# Side-chain substitutions in a minibinder against ribosomal protein uL18

Target, bacterial large ribosomal subunit protein uL18: MKRAQRQARIRGKISGTGQRPRLSVFRSGKHIFAQLINDEKGETLISGSDYDLKKGTKVERAGEVGEKLAASALKKKIKKAVFDRGGFRYHGRIKALAEGARKGGLEF

Starting minibinder, 64 residues: SPELEAALAEIRKLAKKAGLDPEKVLKGHLEAFKKGEISVEEMKRIIYFAKRNPERAKEVLKAA

This is the structural model for those sequences.
């Protein structure tokens, strides 16, 4: 059992690995952010945001963030993730990002 | 609150490190907090993201 997984179990939190990283998402009123985290090494492997996306609704842009994140993950041979909605409801922009990531080929 | 003050202090440090005007960034976060547009918990997530993604720190710090 890895140190990061042991620490997550103590805190009751979802944990990611290098081959199955944690897809951590959060949003503000204006923007949505995501990252794929290897908790074993304490490293973020890939991140994305809608900061520079100008077209579409917030929900549509969240989907695009998910798709682009998944495309980047696949380029690094990362096909699987563990979804961590971080206390946000699985709805709206959070759901759109997750569905976009699945559409882009990321399994979770 | 002590949690709010700690979060704002961290945001100030991260803004300075990212080459942003820390007072302008801090004012933005505080105004959003007062309007109910972000919470202290959301500030903590901004801090976590910025620390782990230095190349996107400006984006997340300016997005408040």

The site lay on the target's strands and adjoining loops. Helices 3 and 4 of the binder covered an aromatic patch formed by target F26 and F33, while the loop between them faced the polar target residues Q35 and S47. Nothing was tested in the laboratory: all structures and effects on binding described here were computed.

## R52H

Binder R52, in helix 3, hydrogen-bonded to the backbone of target G42 and lay against G42 and E43. With histidine in its place, the variant was predicted to outperform the starting design, and it became the best design so far.

H52 kept only the hydrogen bond. Elsewhere, binder R56 lost its bond to the target S47 backbone, and binder R45 left target G86 to bond with S24 and the V25 backbone, close to the like-charged R22. The gain may have come from this rearrangement more than from the histidine's own contacts.

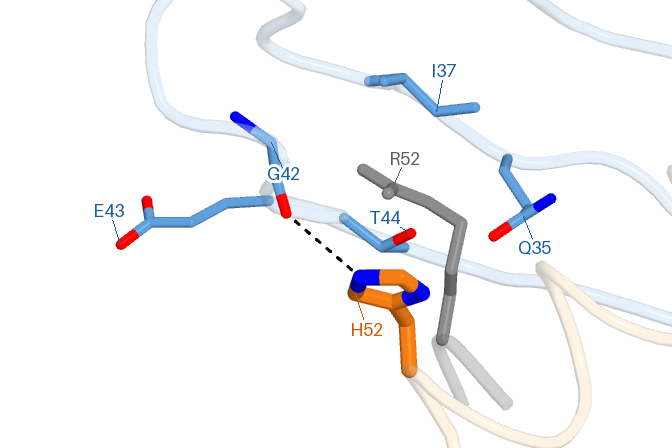
R52H near target G42, E43 and T44, with the old side chain gray, the new one orange and target residues blue. Each close-up shows one of several predicted models, with close polar atoms joined by dashes; a bond that most other predictions lack is treated as absent in the text.

## R56Q

Binder R56, in the loop between helices 3 and 4, now hydrogen-bonded to target S49. When it came to glutamine here, predicted binding got worse, and arginine stayed.

The variant could not be placed reliably on the target. Glutamine can donate hydrogen bonds, but it is shorter and uncharged, so reach or charge may have mattered.

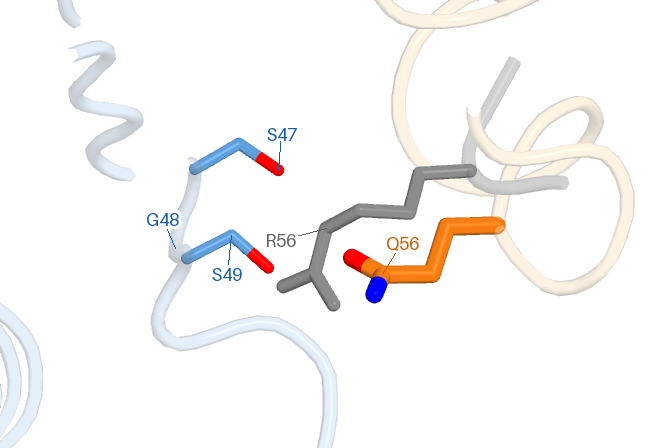
R56Q beside target S47, G48 and S49.

## R56K

Lysine was then tried in place of the same arginine, the partner of target S49. The computational screen predicted essentially unchanged binding, and the substitution was not adopted.

K56 bonded to target S47 instead. A long, positively charged side chain could apparently use either serine.

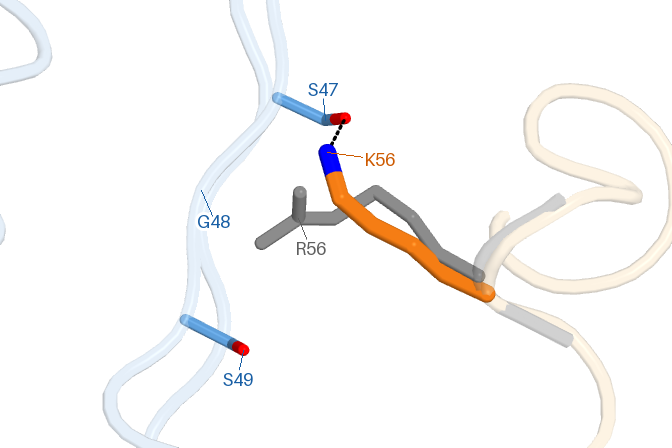
R56K beside target S47, G48 and S49.

## R45V

Binder R45, in helix 3, lay against target F26, hydrogen-bonded to S24 and the V25 backbone, and formed a salt bridge with D84. Set against the best design so far, the valine variant was far inferior in predicted binding and was discarded.

No dependable binding geometry emerged. A short hydrocarbon side chain can make none of those polar interactions, which probably explains the loss.

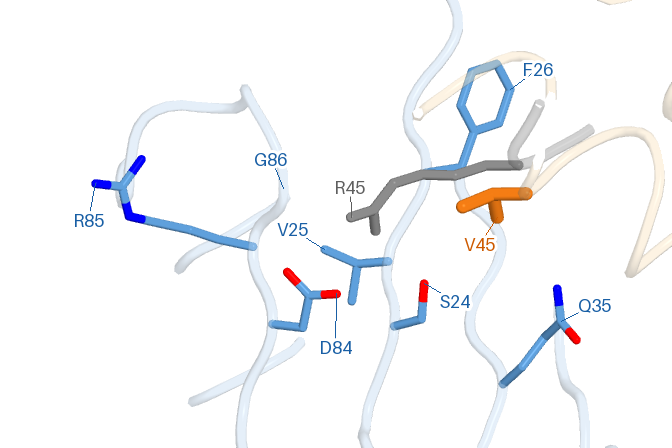
R45V among target S24, V25, F26 and D84.

## N53F

Binder N53, in the loop after helix 3, hydrogen-bonded to target Q35 and S47. After its replacement by phenylalanine, modelled binding deteriorated sharply, so asparagine was retained.

The complex became uncertain. An amide can both donate and accept hydrogen bonds, whereas a phenyl ring probably crowded these polar partners without satisfying them.

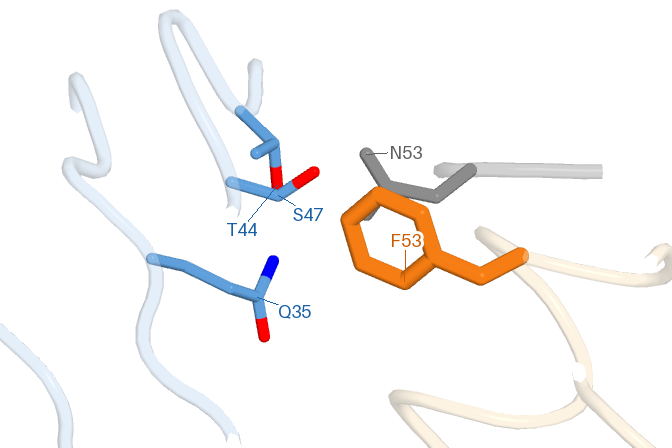
N53F near target Q35, T44 and S47.

## L26K

Binder L26, in helix 2, had no consistent contact with the target. Lysine here was predicted to leave complex formation about the same and was not carried forward.

K26 made no lasting contact either, suggesting that the position was too remote to influence the interface.

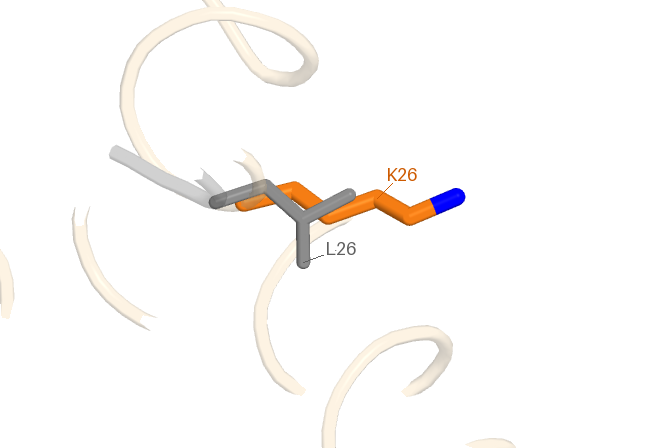
L26K, with no target residue close enough to be drawn.

## F49M

Binder F49, in helix 3, rested against target F26, F33, Q35 and S47. With methionine substituted, the best design so far was predicted to remain the better binder by a wide margin, and F49 stayed.

The model gave no trustworthy arrangement of the two chains. Methionine is hydrophobic, but its flexible chain probably could not replace a broad, rigid ring against two aromatic residues.

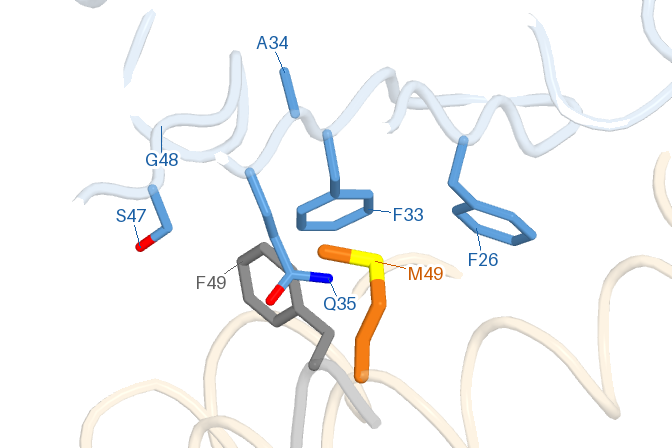
F49M facing target F26, F33, Q35 and S47.

## A7T/F49L

This variant changed binder A7, in helix 1 and without stable target contacts, together with F49 on the aromatic patch. Predicted binding got much worse, and both substitutions were dropped.

Again the binder's placement was unresolved. A7T was never tested alone, so the effects cannot be separated, but the result fitted a need for a ring at position 49.

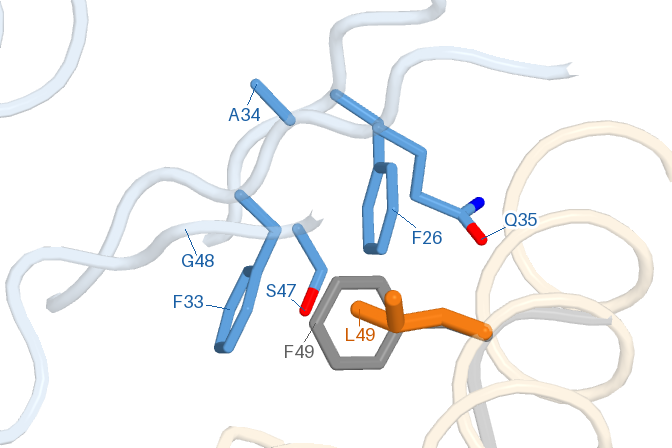
F49L near target F26, F33, Q35 and S47, with the variant superimposed on the earlier design's pose.

## R56G

Glycine removed the side chain of binder R56, which bonded to target S49. The screen predicted greatly weakened binding, and the variant was set aside.

No convincing complex was obtained. Besides losing the charge and the hydrogen bond, glycine may have made the loop too flexible.

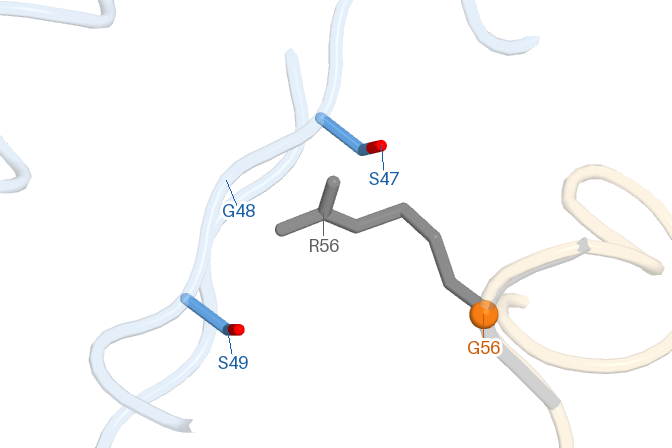
R56G beside target S47, G48 and S49, with the variant overlaid on the earlier design's pose.

## R45K/H52Q

Binder R45 engaged target S24, V25, F26 and D84, while H52 bonded to the G42 backbone. Compared with the best design so far, the double variant was inferior in modelled binding and was not kept.

K45 still touched target F26 but bonded to the G86 backbone, losing S24, V25 and the salt bridge. Q52 switched to the backbone of target T44. Lysine may have lacked arginine's ability to bond in several directions at once, although either substitution could have contributed.

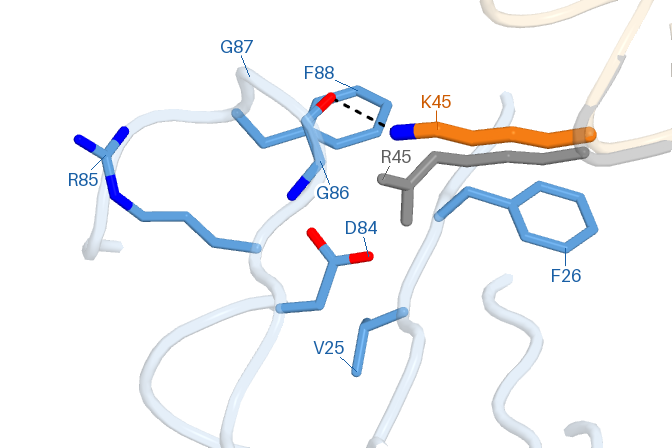
R45K near target V25, F26, D84 and G86.

## A63V

Binder A63, in helix 4, touched target H31 and F33, and its backbone hydrogen-bonded to S28. After the change to valine, predicted binding remained comparable, and alanine was kept.

V63 touched all three residues but lacked the hydrogen bond. The added surface may have roughly offset that loss.

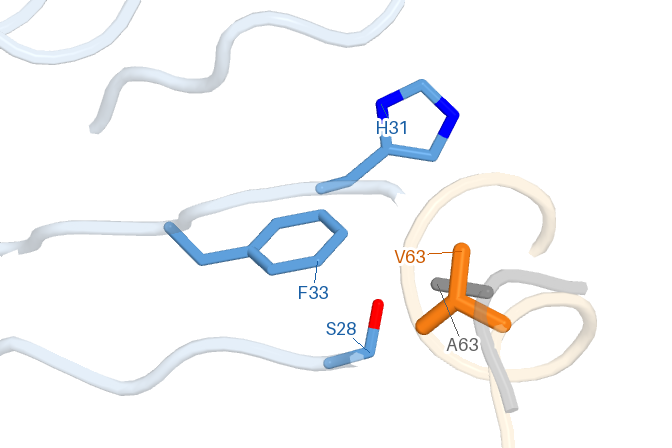
A63V beside target S28, H31 and F33.

## V60I

Binder V60, in helix 4, sat against target F26 and F33. Isoleucine was predicted to strongly disfavor complex formation and was rejected.

The binder no longer had a well-defined position. Isoleucine adds just one carbon, which suggests that the fit against these rings left little spare room.

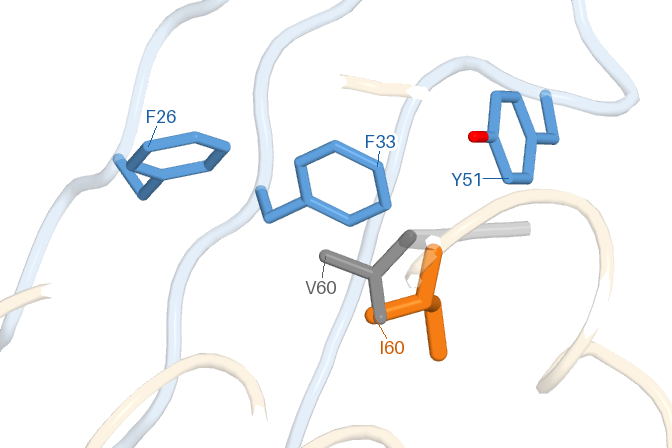
V60I near target F26, F33 and Y51.

## E42A/I46S

In helix 3, binder E42 touched target F88, and I46 touched F26. With alanine and serine substituted, the variant was predicted to outperform the best design so far by a large margin, and both changes were carried forward.

A42 only grazed target F26, R27 and F88, while S46 kept contact with F26. The new interactions arose in the preceding binder loop: E37 met target G29 through a backbone-to-backbone hydrogen bond, and I38 reached S28. Smaller side chains may have let this loop approach the target, though neither substitution can be credited alone.

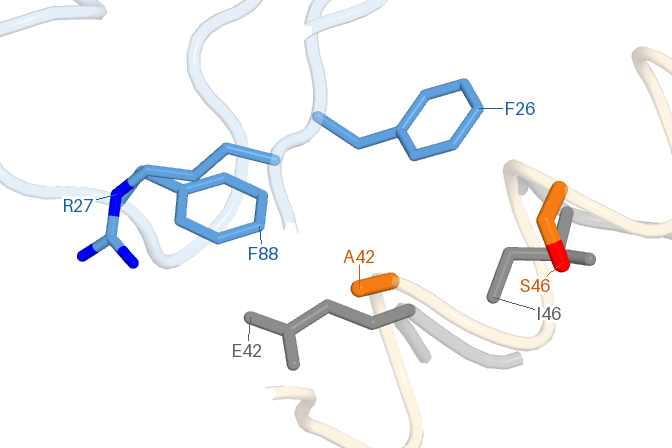
E42A/I46S near target F26, R27 and F88.

## A42I/S46E

The same two binder positions changed again, from an alanine lightly brushing target F26, R27 and F88 and a serine touching F26. With isoleucine and glutamate, predicted binding got worse, so A42 and S46 remained.

I42 contacted target F88 and E46 contacted F26, but the binder loop lost its interactions with G29 and S28. This supported the idea that bulk at one or both positions held the loop away.

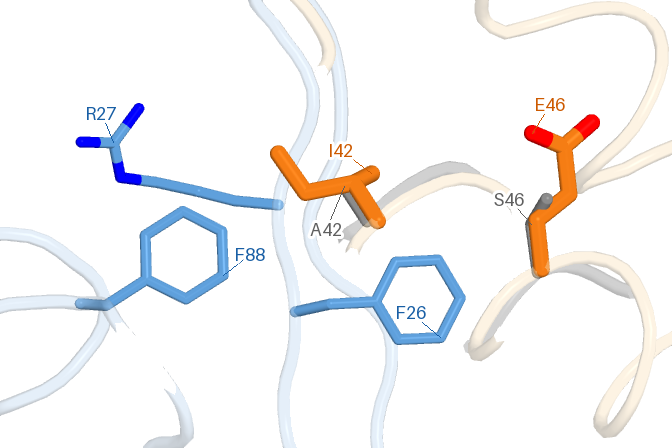
A42I/S46E near target F26, R27 and F88.

## H52R

Binder H52, bonded to the backbone of target G42, was returned to the original arginine. The screen predicted much weaker binding, and histidine was retained.

No reliable docking arrangement was found. Histidine had now been favored over arginine in two backgrounds, perhaps because its compact ring fitted better, but the contacts did not explain the size of the drop.

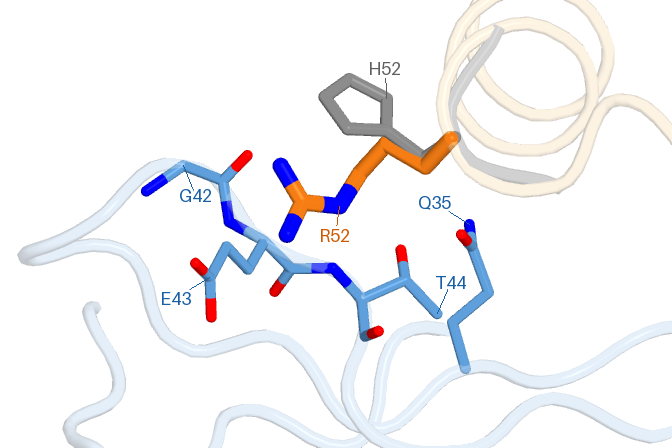
H52R near target G42, E43 and T44, with the variant superimposed on the earlier design's pose.

## R56K with A42 and S46 in place

In this background, binder R56 hydrogen-bonded to the side chain and backbone of target S47, bonded to S49 and lay along G48. Set against the best design so far, the lysine variant was superior in predicted binding and replaced it.

K56 kept only the bonds to S47, so the contacts did not account for the gain. Because the same substitution had been neutral before E42A/I46S, its effect appeared to depend on the surrounding interface.

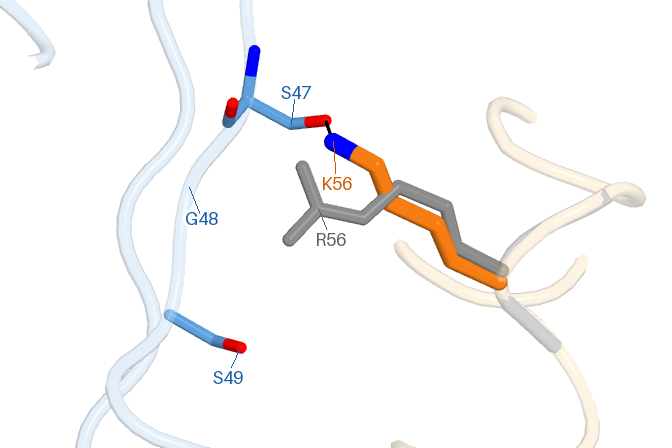
R56K alongside target S47, G48 and S49.

## I38W/K56S

Binder I38, in the loop before helix 3, touched target S28, while K56 bonded to S47. After both substitutions, modelled binding deteriorated severely, and neither was kept.

W38 spread over target F26, R27 and S28, but S56 had no persistent contact. Hydrogen bonds from binder E37 to target G29 and from binder E41 to the G87 backbone also disappeared. The large ring may have displaced its loop, and serine was probably too short, but their shares of the loss are unknown.

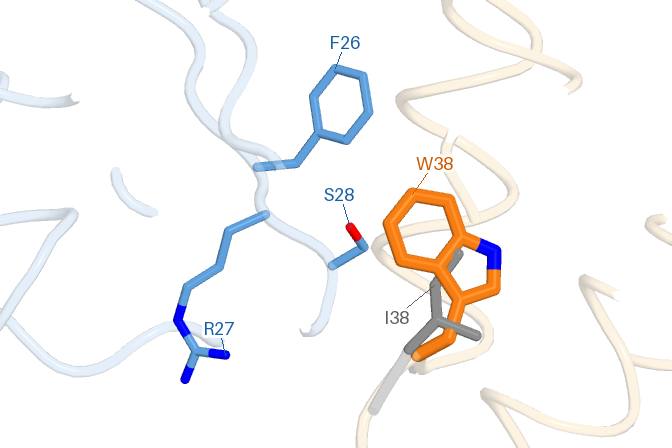
I38W near target F26, R27 and S28.

## R45Y

Binder R45 lay against target F26, bonded to S24 and the V25 and D84 backbones, and formed the D84 salt bridge. Tyrosine was predicted to disfavor complex formation heavily, so arginine stayed.

The model could not settle on a bound arrangement. Tyrosine offers a ring and a hydroxyl but, like valine, probably failed to replace a charged group with several hydrogen-bond donors.

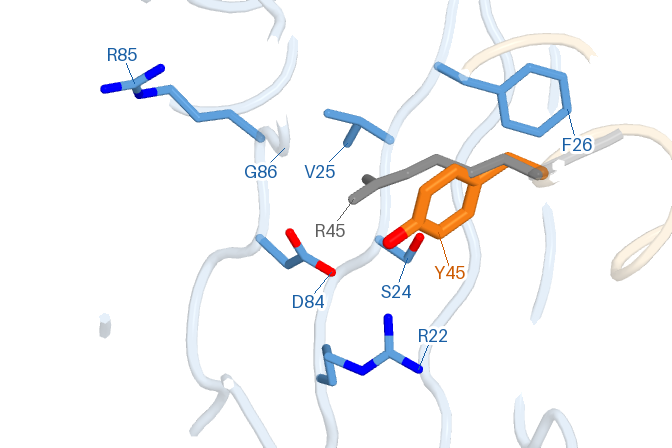
R45Y among target S24, V25, F26 and D84, with the variant overlaid on the earlier design's pose.

## The resulting design

The best design overall carried E42A/I46S/R52H/R56K. It had a confidently modelled interface and was predicted to bind far better than the starting design.

Final sequence: SPELEAALAEIRKLAKKAGLDPEKVLKGHLEAFKKGEISVEAMKRSIYFAKHNPEKAKEVLKAA

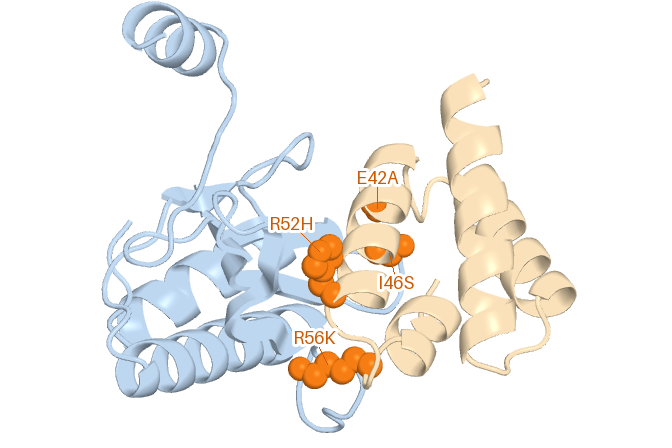
The final complex, with the target pale blue, the binder pale orange and side chains that differ from the start as orange spheres.

## What the predictions favored against uL18

The predictions favored a close hydrophobic fit over target F26 and F33, with phenylalanine at binder position 49 and valine at 60. Around this core, they favored arginine at binder position 45 for target S24, V25 and D84, asparagine at 53 for Q35 and S47, and histidine at 52 for the G42 backbone. Binder position 56 suited a long, positively charged side chain, with lysine preferred in the final background.

Small residues at binder positions 42 and 46 were favored as a pair, apparently letting E37 and I38 reach target G29 and S28. Binder position 63 tolerated alanine or valine.

The changes to avoid, by these predictions, were replacing R45, removing the ring at 49, restoring arginine at 52, putting a bulky nonpolar residue at 53, using a short or neutral residue at 56, and adding bulk at 60 or across the 42/46 pair.